The target was an FeS cluster biogenesis domain-containing protein from Bacillaceae, with this sequence: MDLTITDNAAGLYKKEMNLADGDALRLYVRVGGIGSGGFSAGVTKELPEGTYMTKESGGITFCISEDDEWYFDGMTIDFNQDLGEVQFTNPKIEDVTNPRGQ

The starting binder was a nanobody of 125 residues: EVQLVESGGGVVQPGRSLRLSCAASGFTLSDYLMHWVRQAPGKGLEWIGNIWTDGSTYYNPSLKSLVTISRDDSTNTLYLQMNSLRAEDTAIYYCARTDSASPVSPFLYEISLSWGKGTLVTVSS

Predicted complex (target, then binder):
């Protein structure tokens, strides 16, 4: 799984979720999320019950269940302090939502 | 106009197999990331799996041994093959096209879908 969580983003999650170094956080996706009839990402302290993968960033262990991997593979999660925004990009998904014939 | 029409649902005995079809019109199916999703009575939506433009597939691990997603580009049709059906597989089955992906708030990455009308599968002895 090719997932990048920048130190800026990890720092935001650490602050917002009141986490310490060595703590874990689950990233997940659900269908029928907020404001849409599509897929939405979320964060939670409740860890997955099944098989999951981990990614270390900013002293935090990020856990992704096997069934969520397709969503997060290729993703970069960053926090832009100048704009005060978490920024998500995933070229693999973006390539298949606005096809250019390539 | 974009349309997705599922078919192939009905009443089927446990242990049997069933193939669902999703006829797509208004777009080329192989240009988009496509999904199958189901909703059992009184339950939330459950993702079954997807097929990418290059033909790669991903599946919900709890269903992986029971389902296969394929597509036929010559007929612009998406398929869901389901094997060894159980009573808990009773649901409305939808195909869905990934339309766009964007942040919608500081804490969300959202994928918007266009949905088919659904086809009911009832597994009953």
């Amino acid at each position: 799984m090719d997932l990048t969580i920048t130190d800026n983003a990890a720092g935001l999650y650490k602050k917002e979720m009141n986490l310490a170094d060595g703590d874990a956080l689950r990233l997940y996706v659900r269908v029928g999320g907020i404001g849409s009839g599509g897929f939405s990402a979320g964060v939670t302290k409740e860890l997955p019950e099944g098989t999951y993968m981990t990614k270390e960033s900013g002293g935090i262990t990020f856990c992704i269940s096997e069934d969520d991997e397709w969503y997060f593979d290729g993703m970069t999660i960053d926090f832009n302090q100048d704009l005060g925004e978490v920024q998500f990009t995933n070229p693999k998904i973006e390539d298949v939502t606005n096809p250019r014939g390539q | 106009e974009v349309q997705l029409v599922e078919s192939g649902g009905g009443v089927v005995q446990p242990g049997r197999s069933l193939r669902l079809s999703c006829a797509a019109s208004g777009f080329t199916l192989s240009d988009y990331l496509m999904h199958w999703v189901r909703q059992a009575p009184g339950k939330g939506l459950e993702w079954i799996g997807n097929i990418w433009t290059d033909g790669s597939t991903y599946y919900n691990p709890s269903l992986k041994s029971l389902v296969t997603i394929s597509r036929d580009d010559s007929t612009n049709t998406l398929y869901l093959q389901m094997n060894s059906l159980r009573a808990e597989d009773t649901a409305i089955y939808y195909c869905a096209r990934t339309d766009s992906a964007s942040p919608v708030s500081p804490f969300l990455y959202e994928i918007s879908l266009s949905w088919g009308k659904g086809t009911l599968v009832t597994v009953s002895s």

Residues are numbered sequentially along each chain, not by an antibody scheme. All structures and outcomes described here are computed predictions that have not been checked by experiment.

The site combined a glycine-rich loop, the strand running from F39 to V43, and the helical residues W70 and Y71 of the target. The nanobody's third complementarity-determining region (CDR3) lay along that strand, with Y109 and I111 forming backbone hydrogen bonds to target A41 and F39. CDR1 and CDR2 reached target W70 and the stretch from K92 to P99, while framework side chains covered target V31, F39 and W70. This starting design served as the first lead.

The first variant carried E110K in CDR3, reversing the charge of a glutamate that lay against target S36 and hydrogen-bonded to it. When the edit was introduced, predicted binding held steady. The variant could not be placed on the target with confidence, so the lysine's contacts were unknown, although the result suggested that the glutamate contributed little. The edit was not kept.

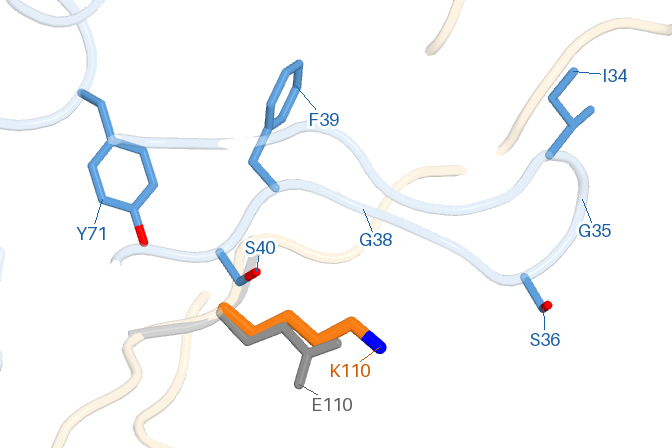
E110K is shown near target S36, F39 and S40, with the old side chain in gray, the new one in orange and target residues in blue. Throughout, dashed lines are the polar contacts of just the one model drawn; only those that persist from model to model count as bonds in the text.

In CDR1, L33Y replaced a leucine that rested on target V96 and shared a backbone hydrogen bond with it. The predicted effect on binding was unfavorable. No reliable pose emerged to show why, but the larger aromatic ring may have fitted poorly beside V96. Leucine was retained.

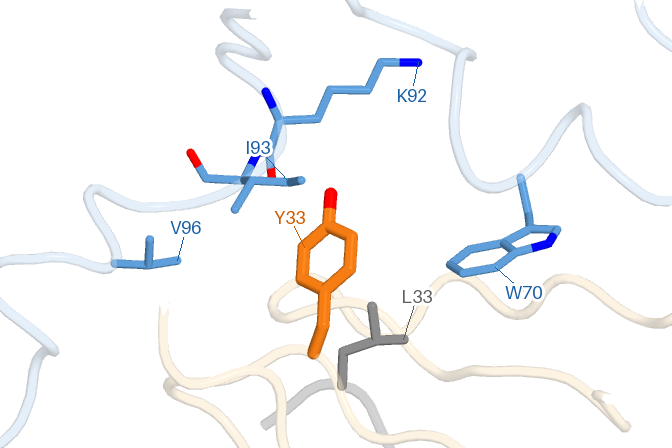
L33Y is shown with target W70, K92, I93 and V96.

Y109D altered a CDR3 tyrosine whose ring sat among target Y71, M75 and F88, and whose backbone hydrogen-bonded to target A41 and Y71. The edit rendered the binder less potent in the prediction, and was set aside. The aspartate's position was uncertain; a plausible cost was that of taking a short, charged side chain out of water and into largely nonpolar surroundings.

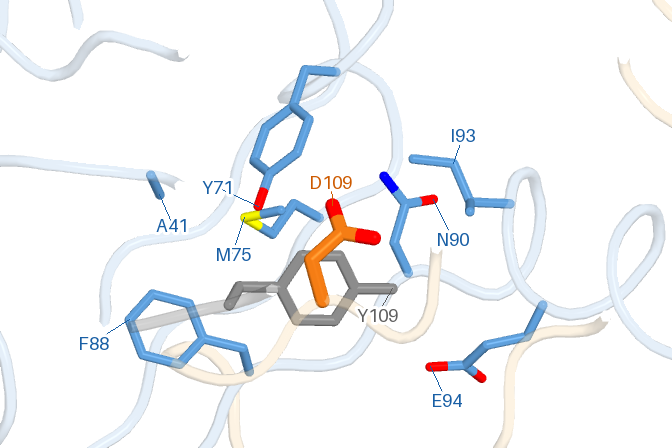
Y109D is laid onto the earlier design's pose, among target A41, Y71, M75 and F88.

Y109Q exchanged the same tyrosine, with its contacts to target Y71, M75 and F88, for glutamine. Against the current lead, this variant won on predicted affinity by a large margin. Q109 kept the backbone bond to target A41 and the contact with F88, and now hydrogen-bonded to Y71 through its side chain. An amide can make such a bond without carrying a charge, which may explain why it fared differently from aspartate.

The wider interface shifted too. Binder Y58 gained a hydrogen bond to target D73, the backbone of binder P106 gained one to target Y13, and binder F107 reached target M17. In exchange, binder L33 and E110 lost their hydrogen bonds to target V96 and S36, and binder I111 lost contact with target W70. The slimmer side chain probably let CDR3 settle differently. Y109Q was carried forward as the current lead.

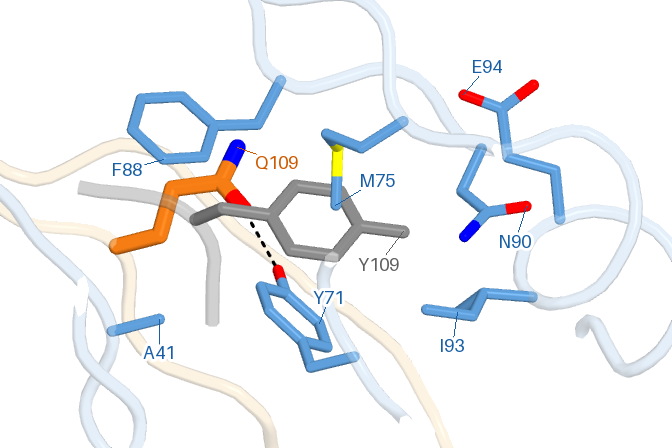
Y109Q is shown among target A41, Y71, M75 and F88.

E110K was then tried in this new background, where the glutamate only grazed target S36 and F39. With the lysine introduced, modelled binding stayed about level. K110 made similarly faint contact with target F39 and S40, suggesting that the position was too peripheral for its charge to matter. The current lead kept E110.

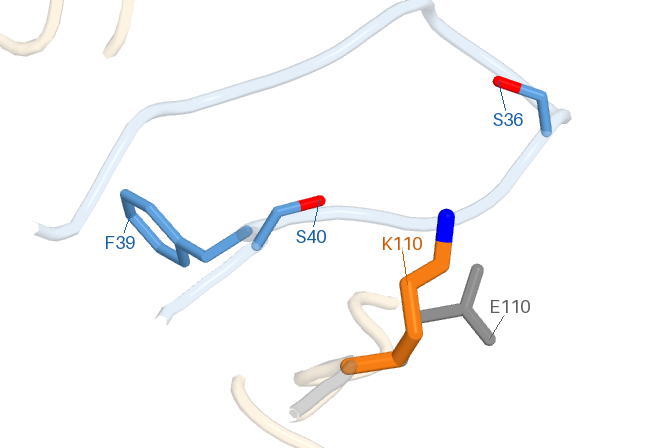
E110K is shown beside target S36, F39 and S40.

R97W placed tryptophan at the base of CDR3, where the arginine had made no consistent contact with the target. Its computed effect on binding was strongly unfavorable, and it was discarded. The variant had no dependable pose, and target contacts did not explain the loss. The arginine may have helped to hold the loop in shape from within the nanobody.

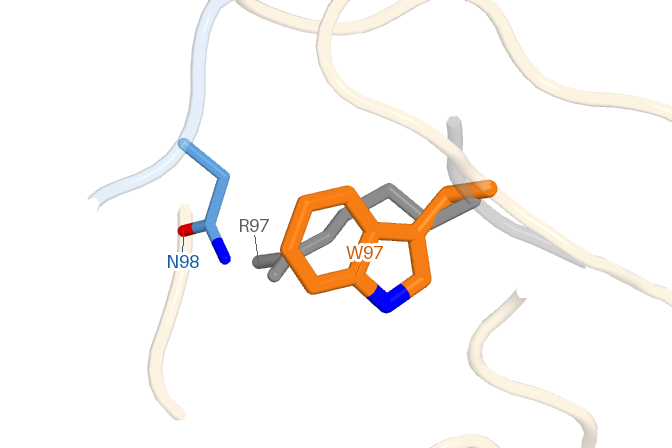
R97W is laid onto the earlier design's pose, near target N98.

H35W enlarged a CDR1 histidine that was tucked against target F39 and W70. This edit was predicted to render the binder far less potent, and was not adopted. The tryptophan could not be confidently located. Since binder W47 already leaned on the same two target rings, there was probably too little room for another indole.

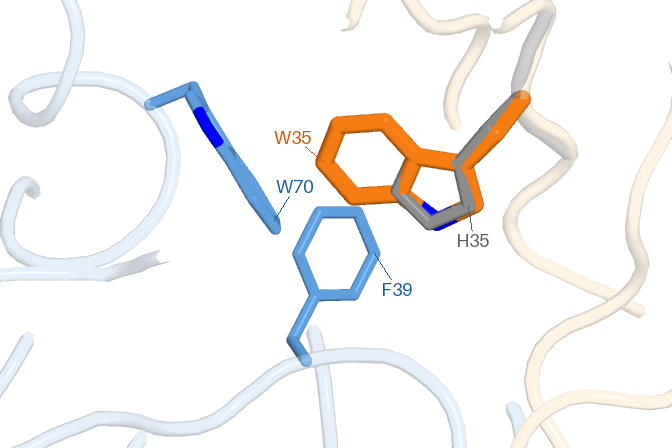
H35W is overlaid on the earlier design's pose, beside target F39 and W70.

R97I substituted a compact, branched hydrocarbon for the binder arginine that lacked any steady target partner. Against the current lead, the variant lost heavily on predicted affinity, and its pose was unresolved. With both an aromatic and an aliphatic replacement faring badly, excess bulk alone seemed an unlikely cause. The arginine's charge or hydrogen bonding may have supported CDR3, and R97 remained.

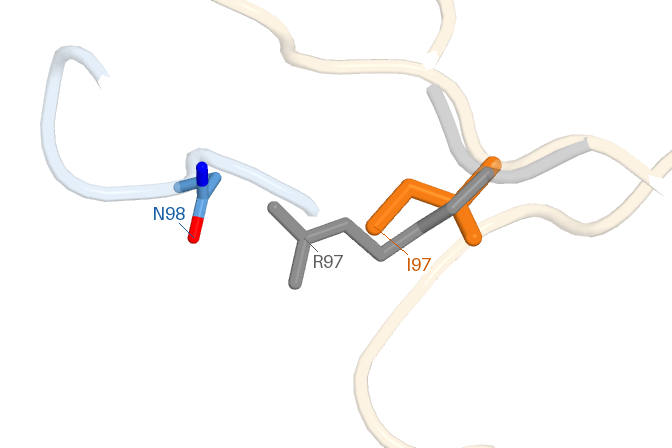
R97I is overlaid on the earlier design's pose, near target N98.

S102T added a methyl group to a CDR3 serine that had no lasting contact with the target. When it was introduced into the current lead, predicted binding was essentially unchanged. The threonine likewise found no steady partner, so the extra carbon presumably had nothing to engage or obstruct. Serine was kept.

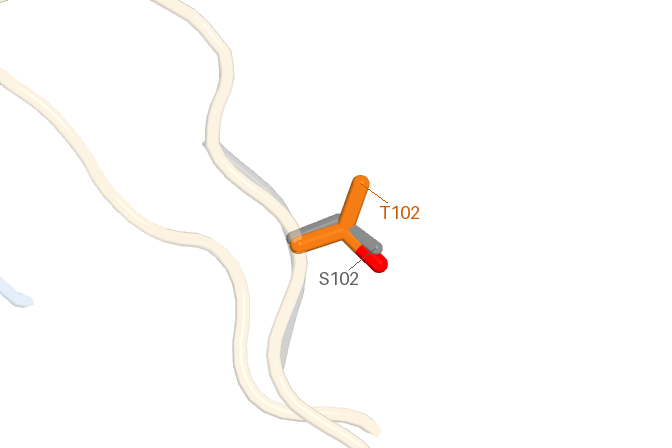
S102T is shown with no target residue close enough to be drawn.

Q109F put an aromatic ring in place of the glutamine that hydrogen-bonded to target A41 and Y71 and touched F88. The predicted effect was markedly unfavorable. F109 reproduced the original tyrosine's contacts, lying among target Y71, M75 and F88 and hydrogen-bonding only through its backbone. Binder I111 picked up target W70 and I93, but the links from binder Y58, P106 and F107 to target D73, Y13 and M17 disappeared. These were the very links that had arrived with glutamine, suggesting that a ring here gained local packing at the expense of a better overall fit. Q109 stayed.

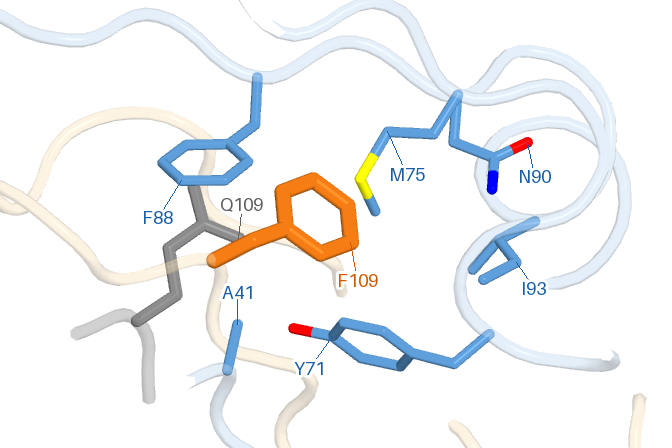
Q109F is shown among target A41, Y71, M75 and F88.

D99S removed the charge from a CDR3 aspartate that only brushed target V96, T97 and N98. The edit left the binder much less potent in the model, with no trustworthy pose. Such faint contacts did not account for so large a loss. Like nearby binder R97, the aspartate may have helped to organize the loop, and it was retained.

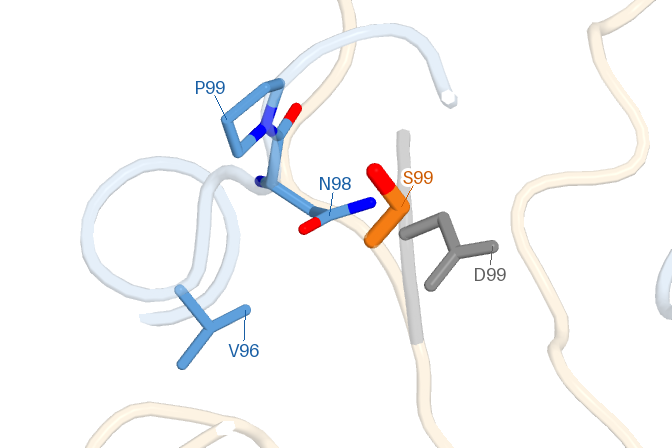
D99S is laid onto the earlier design's pose, near target V96, N98 and P99.

L33K brought a positive charge to the CDR1 position where leucine now lay against target W70 and V96. The variant fell far behind the current lead on computed affinity and was dropped. Its contacts could not be established, but a charged amine would be poorly suited to this nonpolar patch, with target K92 also nearby. Taken with L33Y, the result pointed to a preference for a medium-sized aliphatic side chain.

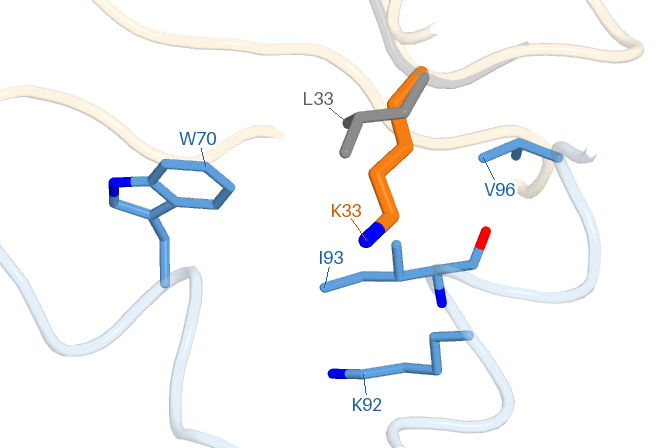
L33K is laid onto the earlier design's pose, with target W70, K92, I93 and V96.

L113K changed a CDR3 leucine that covered target G38 and F39 and formed a backbone hydrogen bond with target G37. When the lysine was introduced, predicted binding declined sharply. No clear binding geometry was obtained. Glycine and phenylalanine offer no counter-charge, so the edit probably sacrificed a close hydrophobic fit for nothing in return. It was not carried forward.

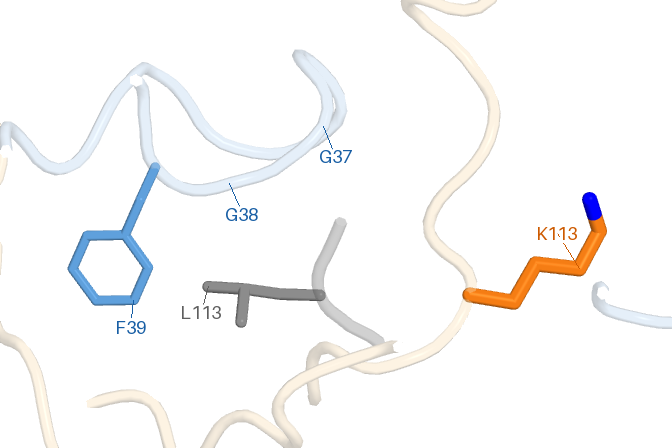
L113K is overlaid on the earlier design's pose, beside target G37, G38 and F39.

P103T replaced a CDR3 proline that made only glancing contact with target V86. The predicted effect on binding was favorable. T103 settled against target F88, and binder Q109 gained packing against target A41 and Y71, although binder L113 lost its backbone bond to target G37. Releasing the constraint of the proline ring may have allowed this part of the loop to approach the target more closely. The variant, bearing both Y109Q and P103T, became the current lead.

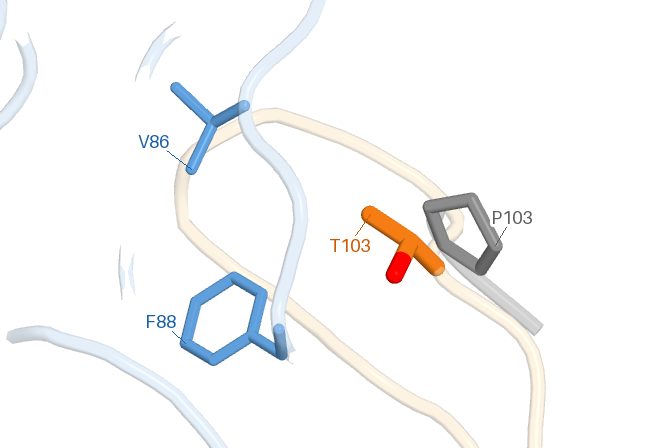
P103T is shown with target V86 and F88.

L113Y set a tyrosine where the binder's leucine still rested on target G38 and F39. The edit was predicted to make the binder far less potent, and was rejected. Without a reliable pose the cause remained uncertain, but a rigid ring may have been hard to accommodate so near the target backbone. Both lysine and tyrosine are longer than leucine and end in polar groups, and neither appeared to suit the position.

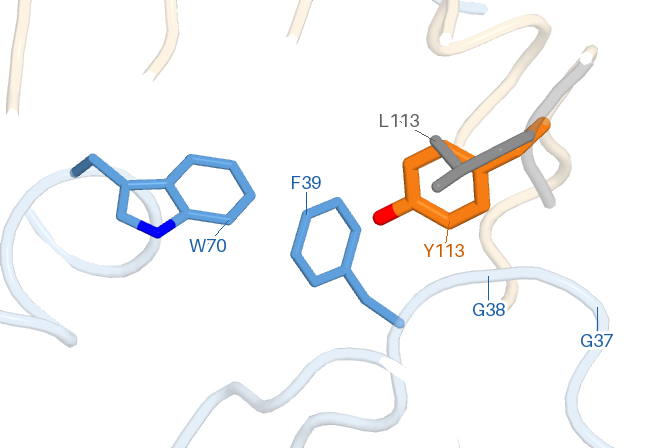
L113Y is laid onto the earlier design's pose, near target G37, G38, F39 and W70.

A101L extended a CDR3 alanine that lightly touched target I93 and T97. Against the current lead, the variant tied on predicted affinity. The leucine did reach target Y71, but whatever that contact contributed may have been offset by the cost of accommodating a larger side chain. Alanine was kept.

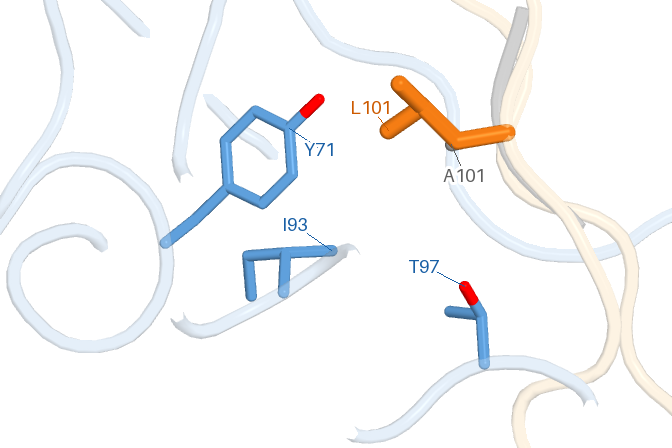
A101L is shown with target Y71, I93 and T97.

H35V shortened the CDR1 histidine that contacted both F39 and W70 of the target. When it was introduced into the current lead, modelled binding declined. V35 still met target F39 but no longer reached W70. Binder T98 gained a hydrogen bond to the backbone of target V96, while binder Y58 lost its bond to target D73 and binder Q109 its packing against target Y71. Histidine was retained; its flat, intermediate-sized ring seemed to fit a space that valine underfilled and tryptophan crowded.

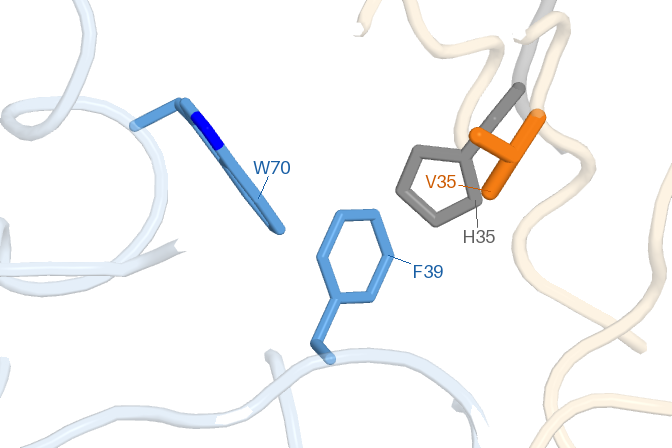
H35V is shown beside target F39 and W70.

The best design overall carried P103T and Y109Q. It was predicted to bind far better than the starting nanobody, with moderate confidence in the modelled interface. Its sequence was: EVQLVESGGGVVQPGRSLRLSCAASGFTLSDYLMHWVRQAPGKGLEWIGNIWTDGSTYYNPSLKSLVTISRDDSTNTLYLQMNSLRAEDTAIYYCARTDSASTVSPFLQEISLSWGKGTLVTVSS

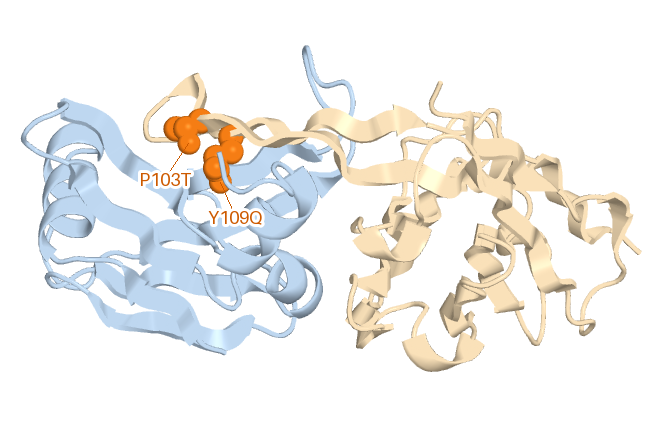
The whole final complex is shown with the target in pale blue, the binder in pale orange and the side chains changed by P103T and Y109Q as orange spheres.

Against this target, the predictions favored a CDR3 that paired with the exposed strand, with the backbones of binder F107, Q109 and I111 bonding to target V43, A41 and F39. At binder position 109 they preferred glutamine, a neutral side chain able to hydrogen-bond to target Y71, over an aromatic ring or a short acid. At position 103 they preferred threonine, which reached target F88, over proline. Around this core, the favored side chains were medium-sized: binder L33 against target W70 and V96, binder H35 against target F39 and W70, and binder L113 against target G38 and F39. Binder W47, W52 and Y58 also surrounded target W70, and binder V37, L45 and W115 covered target V31, although these positions were never varied.

The predictions argued against lysine or tyrosine at either of the leucines 33 and 113, against a much larger or smaller residue at position 35, and against the replacements tried for binder R97 and D99, which mattered despite having little or no contact with the target. The edits at binder positions 101, 102 and 110 were tolerated but brought no predicted gain.